Substitutions in a minibinder against a Peribacillus YpoC family protein

Target, a YpoC family protein from an unclassified Peribacillus (possibly one domain of it): MTDLNSLNVPAELDDPFFFPNEIEPLKKEDYQEWRNPSEVEVFSYELLFYMGEEVYSPWKSGDMHIPELFEKWRLIKKDCELFFSNRKAGLALEPMKEGIGLFFSAVYWMNEIPVKLNAWKKQMEACPVKPINLVERLSFIMERPAFYHSFRQLSELFIELEKLFVRNKLRKAKKGLSG

Starting binder, 67 residues: SREEARRRAEAIQRRFFELLRELIARGRVDDGFEVLAALDELESSPVDDEEAQEAARRVLARPEGQL

Predicted structure:
Amino acid sequence: MTDLNSLNVPAELDDPFFFPNEIEPLKKEDYQEWRNPSEVEVFSYELLFYMGEEVYSPWKSGDMHIPELFEKWRLIKKDCELFFSNRKAGLALEPMKEGIGLFFSAVYWMNEIPVKLNAWKKQMEACPVKPINLVERLSFIMERPAFYHSFRQLSELFIELEKLFVRNKLRKAKKGLSG
Amino acid sequence: SREEARRRAEAIQRRFFELLRELIARGRVDDGFEVLAALDELESSPVDDEEAQEAARRVLARPEGQL
């Protein structure tokens, strides 16, 4: 019964929405520097981090990496638009889960912490930088991720978050110029 | 159609974020705030408001060395 190559999901990420099954082993050597979101699964850095491995911590340099999360979402959004317009909502399920994961990463890294999925509602409520009514809106999306309305809501959340990201960067840049 | 208008508005939004990224990278902070305000104005308009979309396109058409 024991599969020595299977990994138990760390408690911090043990959420059946994202991890319904055991996960394939990750090689920490592949995560010593930033990798484009198109080349890695969501939460890969957090997985290794919570397993106690020494890996790159993108949440410490979120200003550099969050724009690539937004760009990956734009690619996923185009796919989802095609699936929904052709009445193939079932094909949107996995892209929507990936998009929701990218959104989690963007919110947490914007607040300079690694993603934690256990008790995420309380943690997101405590985040100072976030869209309005985030927990209610994101809970709705996660309940029915393959619904067109959930896709539209997630799209709106991403626009709102990107505006917050840009405003934050402008404020920091203005302070740096004064300083 | 309304779907076509939505697609056009979203394409304009994408161009706004590309411009904002460039202005931040160049340290053009006051220009960045002006462009962000113009994006807010577009988003507060009906999706099929052609005048709002044209005004937004004029903001995007300004040379990066000018406001």
């Amino acid at each position: 019964m024991t599969d020595l190559n299977s990994l138990n999901v760390p408690a911090e990420l043990d959420d059946p929405f994202f991890f319904p099954n055991e996960i394939e082993p990750l090689k920490k050597e592949d995560y010593q520097e930033w990798r484009n979101p198109s080349e890695v699964e969501v939460f890969s850095y957090e997985l290794l981090f919570y397993m106690g491995e020494e890996v790159y911590s993108p949440w410490k340099s979120g200003d550099m990496h969050i724009p690539e999360l937004f760009e990956k979402w734009r690619l996923i959004k185009k796919d989802c638009e095609l699936f929904f317009s052709n009445r193939k909502a079932g094909l949107a399920l996995e892209p929507m889960k990936e998009g929701i994961g990218l959104f989690f990463s963007a919110v947490y890294w914007m607040n300079e912490i690694p993603v934690k999925l256990n008790a995420w509602k309380k943690q997101m409520e405590a985040c100072p930088v976030k869209p309005i009514n985030l927990v209610e809106r994101l809970s709705f999306i996660m309940e029915r991720p393959a619904f067109y309305h959930s896709f539209r809501q997630l799209s709106e959340l991403f626009i709102e978050l990107e505006k917050l990201f840009v405003r934050n960067k402008l404020r920091k840049a203005k302070k740096g110029l004064s300083g | 159609s309304r779907e076509e208008a939505r697609r056009r508005a979203e394409a304009i939004q994408r161009r706004f974020f590309e411009l904002l990224r460039e202005l931040i990278a160049r340290g053009r902070v006051d220009d960045g705030f002006e462009v962000l305000a113009a994006l807010d104005e577009l988003e507060s308009s009906p999706v099929d408001d052609e005048e709002a979309q044209e005004a937004a396109r004029r903001v995007l058409a300004r040379p990066e060395g000018q406001l």

The site was helical. It combined a nonpolar stretch of the target (F165, V166, L170, A173, L177) with many basic residues (R74, K77, R152, K163, R167, K169, K174) and the acidic E81 and E162. The binder faced it with its first two helices. All structures and outcomes here were computed, and experiments might show something different.

Each candidate was made from the best design so far, the incumbent, and compared with it. Substitutions are always in the binder.

1. L to Y at position 20 and L to F at position 39 gave a large predicted loss. L20, in helix 1, had rested against target V166, and L39, in helix 2, against target K163. The model could not place this candidate reliably. Aromatic rings may have been too bulky for spaces that held leucines, though either substitution could have been responsible.

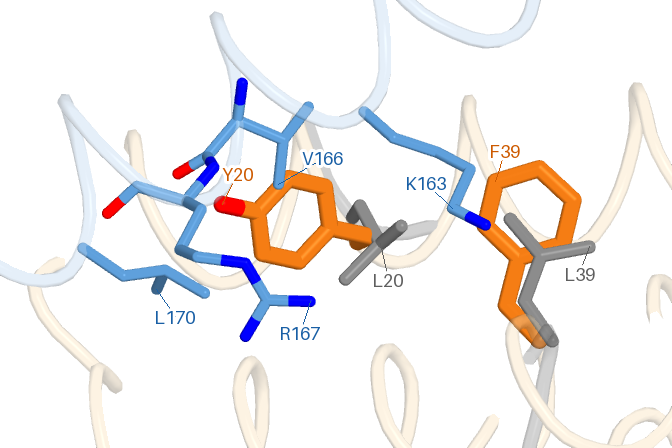
L to Y at 20 and L to F at 39, laid onto the earlier pose near target K163, V166, R167 and L170, with old side chains gray, new ones orange and target residues blue. Here and below, any dashes link polar atoms that lie close in one sampled model; the text follows the consensus of the predictions, so the two can differ.

2. With F to Y at position 17 and L to M at position 39, predicted affinity was far lower. F17, in helix 1, had lain across target E162, K163 and V166, close to where L39 met K163. No dependable pose emerged. Tyrosine adds a hydroxyl that is costly to bury without a partner, and methionine is more flexible than leucine, so both were plausible liabilities.

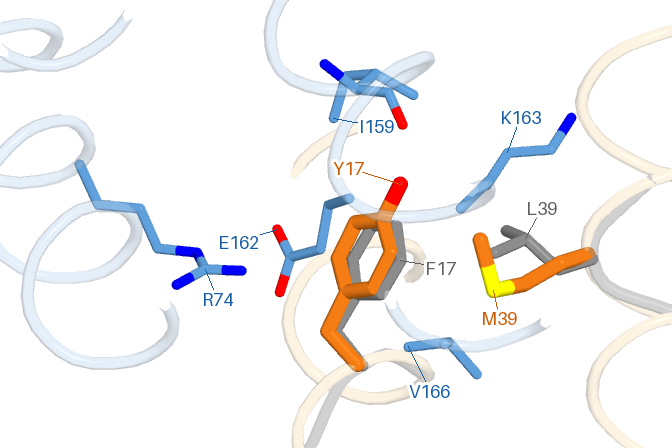
F to Y at 17 and L to M at 39, superimposed on the earlier pose by target R74, I159, E162, K163 and V166.

3. F to N at position 17 plus I to W at position 24 made the binder much less likely to bind, by the model. Its placement became uncertain. Asparagine could hardly cover the surface F17 had covered, and tryptophan may have crowded the spot where I24, further along helix 1, had touched target K169 and L170.

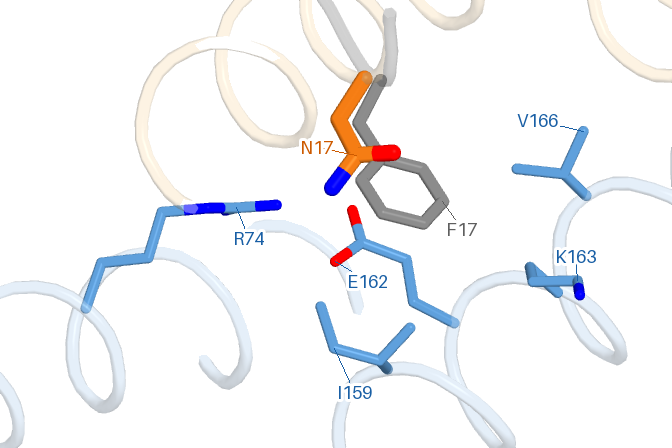
F to N at 17, laid onto the earlier pose beside target R74, I159, E162, K163 and V166.

4. After E to G at position 10 and D to G at position 40, the modelled interface deteriorated sharply. E10, in helix 1, had formed salt bridges with target K77 and R152, despite sitting near the like-charged E81. D40, in helix 2, had paired with target K163 and R167. Neither glycine held a contact, and a new one between binder Q13 and target I159 did not compensate. Glycine also destabilizes helices, so the cost may have gone beyond lost charges.

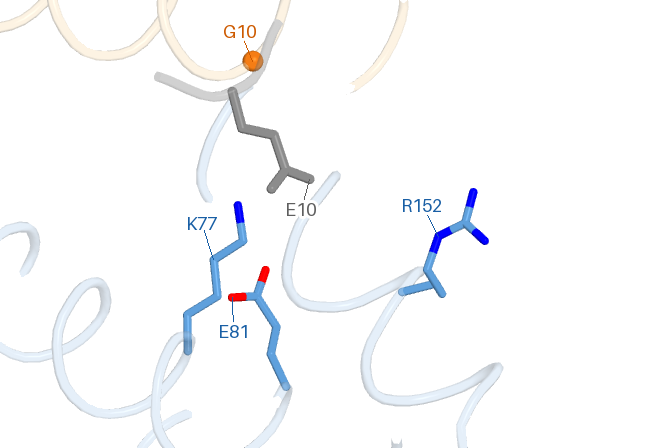
E to G at 10, with target K77, E81 and R152.

5. E to Q at position 10 together with L to E at position 39 brought a steep predicted loss. The model found no convincing arrangement for the complex. Glutamine removed the charge that had paired with target K77 and R152. Glutamate at 39 might have attracted target K163, but it replaced a leucine that probably suited the lysine's hydrocarbon stem.

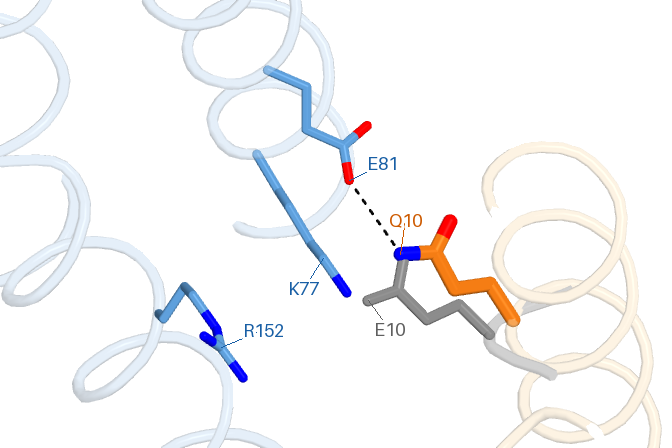
E to Q at 10, next to target K77, E81 and R152.

6. Combining E to Q at position 10 with F to Y at position 17 left predicted affinity far lower. Again the pose was unresolved. The pair altered both the salt bridges to target K77 and R152 and the ring lying over target E162, K163 and V166. Each substitution had appeared in an earlier loss, but neither had been tested alone.

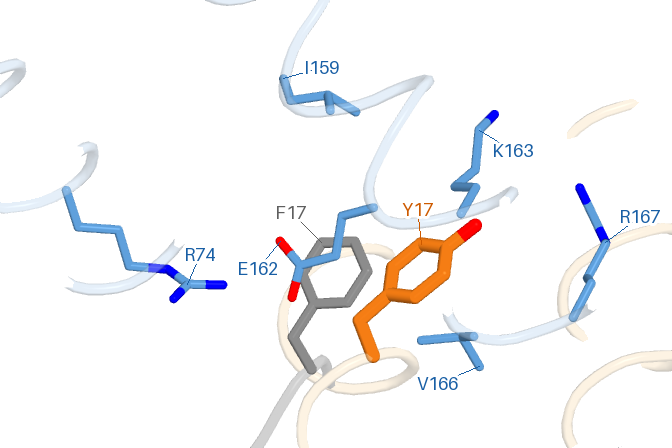
F to Y at 17, among target R74, I159, E162, K163, V166 and R167.

7. I to Q at position 24 and D to W at position 30 made binding much less likely, by the model. Glutamine put a polar group where isoleucine had met target K169 and L170, while tryptophan removed the helix 2 charge that had paired with target K174. With no trustworthy pose, any new contacts were unknown.

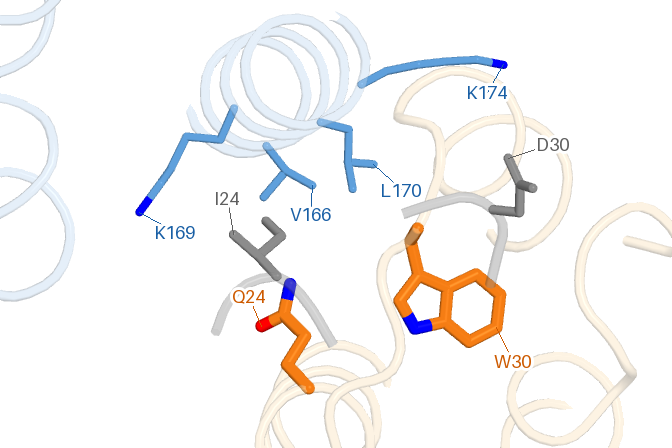
I to Q at 24 and D to W at 30, overlaid on the earlier pose by target V166, K169, L170 and K174.

8. With R to E at position 6 and V to F at position 29, the modelled interface deteriorated. In helix 1, E6 turned a like-charge encounter with target R152 into a salt bridge. In helix 2, V29 had nestled among target L170, A173, K174 and L177, and F29 kept all of these except K174. The ring may have fitted worse than the compact valine. Whatever the cause, an attractive new charge pair did not guarantee a gain.

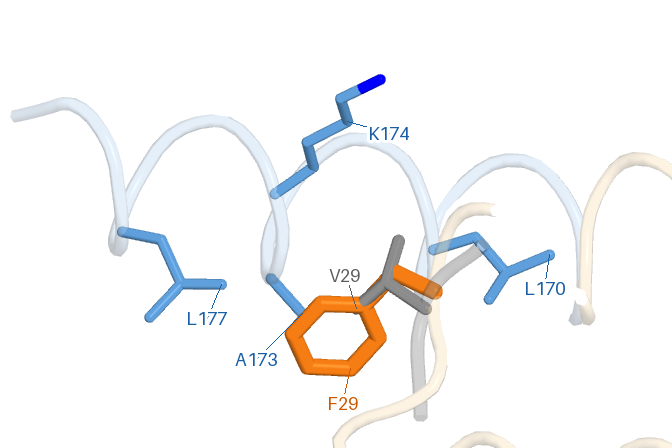
V to F at 29, against target L170, A173, K174 and L177.

9. R to Y at position 21 and S to M at position 45 produced a predicted gain. R21, in helix 1, had made no lasting contact. Y21 lay against target E162, F165 and V166 and hydrogen-bonded to E162, a sensible use of a nonpolar ring with a polar tip. Position 45, in a loop, did not engage the target before or after, and binder F33 lost touch with target R171. The contacts pointed toward tyrosine, but its effect was not isolated. Both substitutions were carried forward in the new incumbent.

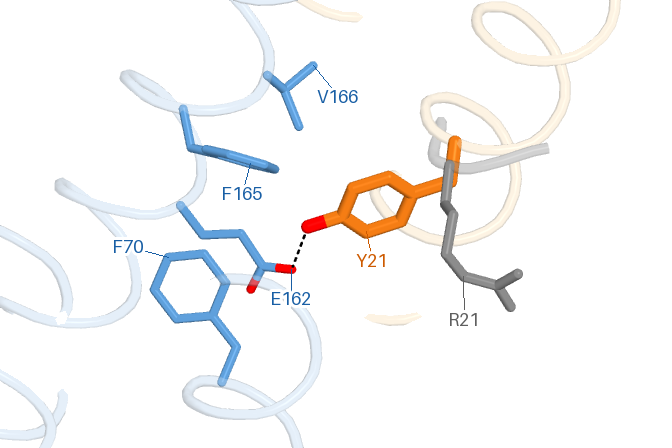
R to Y at 21, with target F70, E162, F165 and V166.

10. R to Q at position 6 with E to D at position 10 left predicted affinity about the same. Q6 hydrogen-bonded to target R152, replacing a like-charge pairing. The shorter D10 kept the salt bridge to target K77 but lost R152. Elsewhere, binder R14 paired with target E71 and F33 regained target R171. Gains and losses may have cancelled, and the incumbent stayed.

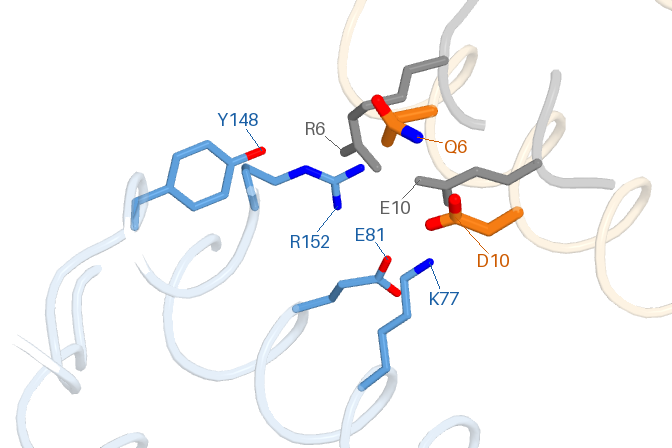
R to Q at 6 and E to D at 10, near target K77, E81, Y148 and R152.

11. F to Y at position 17 and Y to N at position 21 caused a large predicted loss. Y17 still touched target E162 and K163, but not I159 or V166, which F17 had reached in the incumbent. N21 hydrogen-bonded to target K169 and gave up the tyrosine's contacts with E162, F165 and V166. Binder E3 also approached the like-charged target E81. Both positions had let go of V166, suggesting that nonpolar cover there mattered.

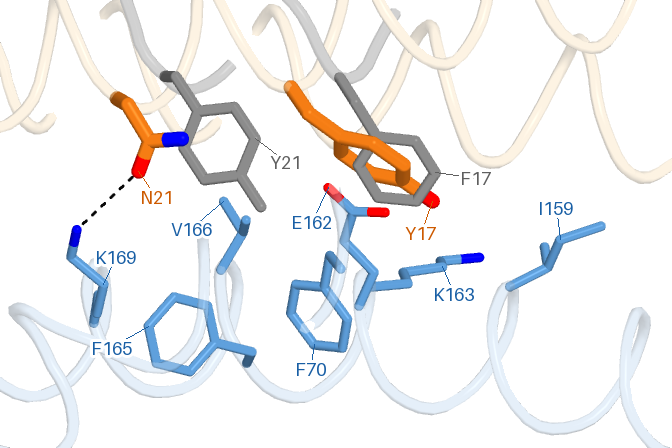
F to Y at 17 and Y to N at 21, by target F70, I159, E162, K163, F165, V166 and K169.

12. With F to L at position 33 and E to T at position 43, the modelled interface improved. Both sat in helix 2. F33 had touched target L170 and K174, whereas L33 met only L170. T43 replaced a salt bridge to target K163 with a hydrogen bond, and binder E3 gained a hydrogen bond to target Y148. Smaller side chains may have let the helix settle better, but the contacts did not clearly explain the result. This candidate became the incumbent, with both substitutions.

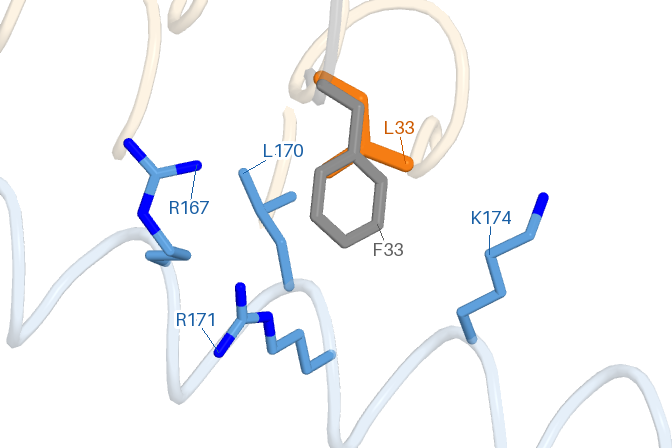
F to L at 33, beside target R167, L170, R171 and K174.

13. L to F at position 42 and S to A at position 44 made no real difference to predicted affinity. Neither helix 2 position engaged the target, before or after. Binder R14 ceased to sit close to the like-charged target R74, without evident benefit, and the pair was not kept.

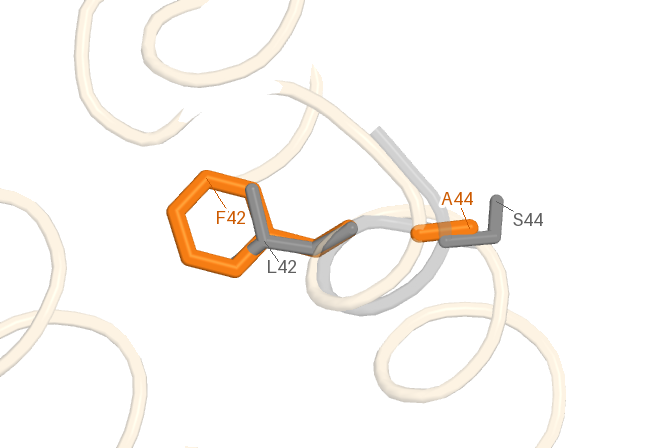
L to F at 42 and S to A at 44, with no target residue near enough to draw.

14. R to Y at position 2 plus L to F at position 42 was about as likely to bind as the incumbent, by the model. Position 2, at the start of helix 1, stayed clear of the target, as did 42. The hydrogen bond from binder E3 to target Y148 disappeared, which suggested it was dispensable. The incumbent remained.

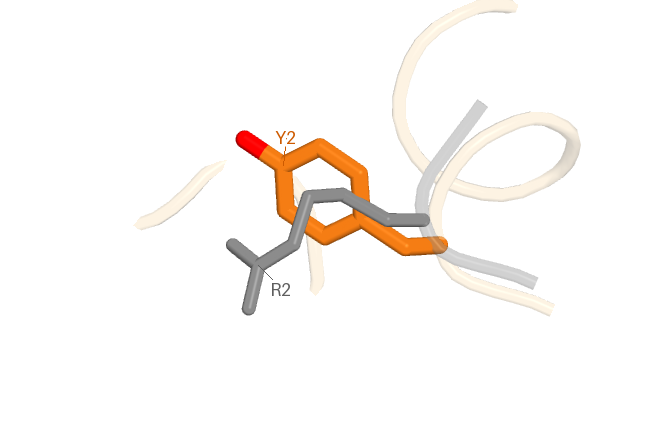
R to Y at 2, with no target residue within drawing range.

15. After I to V at position 24 and L to A at position 39, predicted affinity was far lower. V24 still met target K169 and L170, but A39 only grazed target K163. Binder F17 also lost target V166, and E3 lost Y148. Trimming these nonpolar side chains may have loosened the fit beyond the substituted positions, with each one's share unknown.

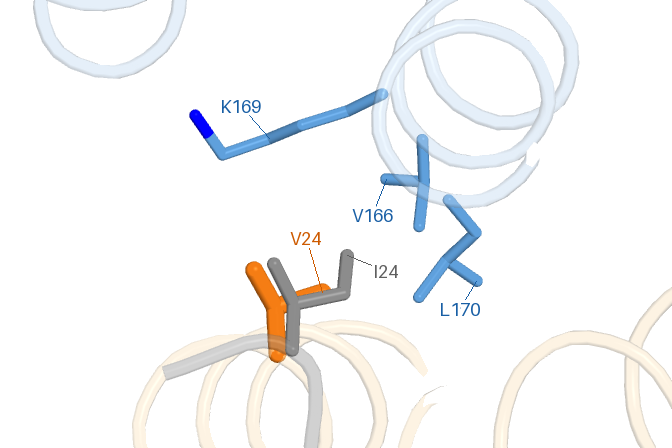
I to V at 24, against target V166, K169 and L170.

16. E to A at position 41 and S to A at position 44 left the modelled interface essentially unchanged. Both helix 2 positions lacked target contacts in either form. Alanine favors helices, but it brought no evident advantage here and was not adopted.

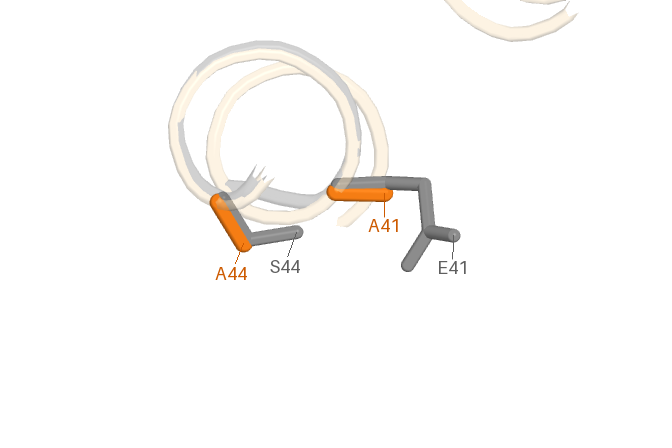
E to A at 41 and S to A at 44, too far from the target for any of its residues to appear.

17. L to N at position 33 and D to N at position 40 gave neither a predicted gain nor a loss. N33 only brushed target L170, and binder V29 lost that contact. N40 traded the salt bridges to target K163 and R167 for a hydrogen bond to K163. The contacts did not explain this tolerance, but a charge at 40 appeared nonessential. The incumbent stood.

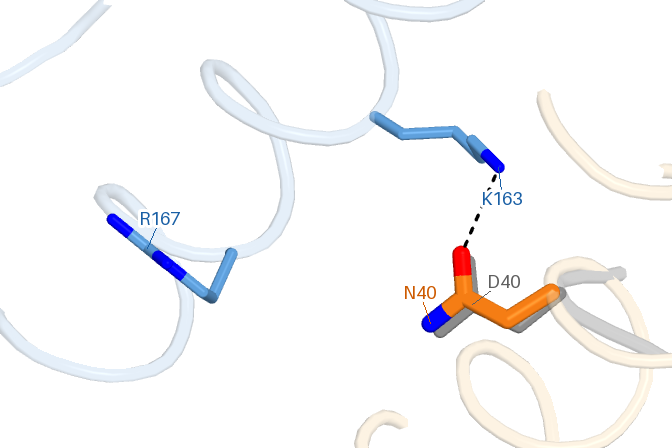
D to N at 40, with target K163 and R167.

18. E to D at position 10 with L to F at position 39 lowered predicted affinity. D10 again held target K77 but not R152, F39 stayed against target K163, and binder E3 lost Y148. Aspartate had been tolerated in candidate 10, which cast suspicion on the ring at 39. However, Q6 had then been present to engage R152, so the cause stayed open.

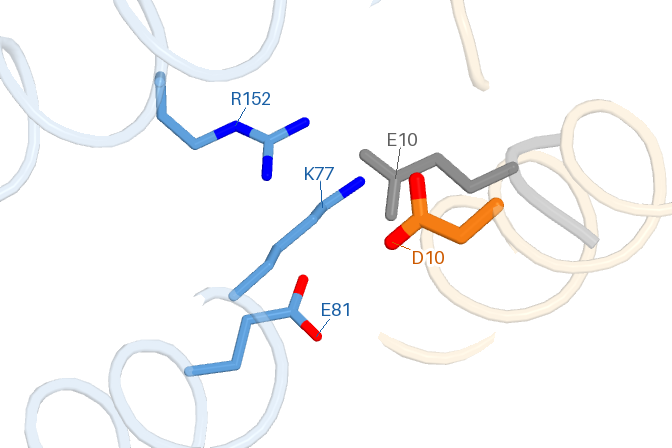
E to D at 10, facing target K77, E81 and R152.

The best design overall was candidate 12, carrying R to Y at 21, F to L at 33, E to T at 43 and S to M at 45. It was far more likely to bind than the start, by the model, and its interface was predicted with confidence.

Final sequence: SREEARRRAEAIQRRFFELLYELIARGRVDDGLEVLAALDELTSMPVDDEEAQEAARRVLARPEGQL

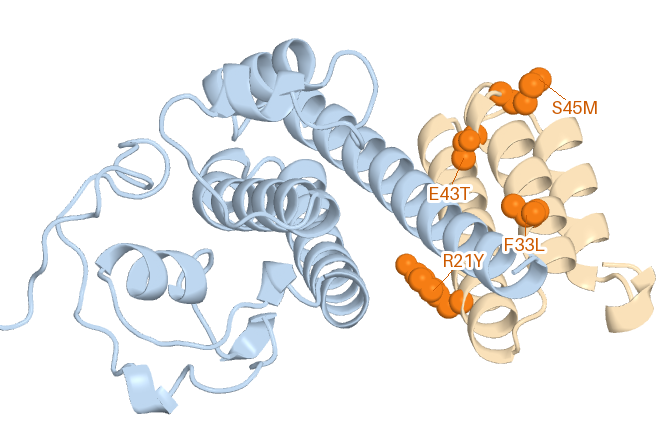
The whole final complex, with the target pale blue, the binder pale orange and side chains that differ from the start as orange spheres.

For this target, the predictions favored closely fitted nonpolar cover from K163 to L177. On the binder, that meant F17 and L20 over target V166, I24 by K169 and L170, a compact V29 toward A173 and L177, and leucines at 36 and 39 along K163. Y21 added a ring against target F165 and V166 and a hydrogen bond to E162. Around this core, the favored design had an acid at 10 for target K77 and R152, and D30 for K174. Neutral polar residues at 40 and 43 could serve target K163, position 33 tolerated smaller side chains, and 2, 41, 42 and 44 mattered little.

The predictions argued against replacing F17, even with tyrosine, changing size or polarity at 20, 24, 29 or 39, removing the acids at 10 and 30, and putting glycine in the contact helices. Since every candidate carried a pair of substitutions, these remained inferences about individual positions.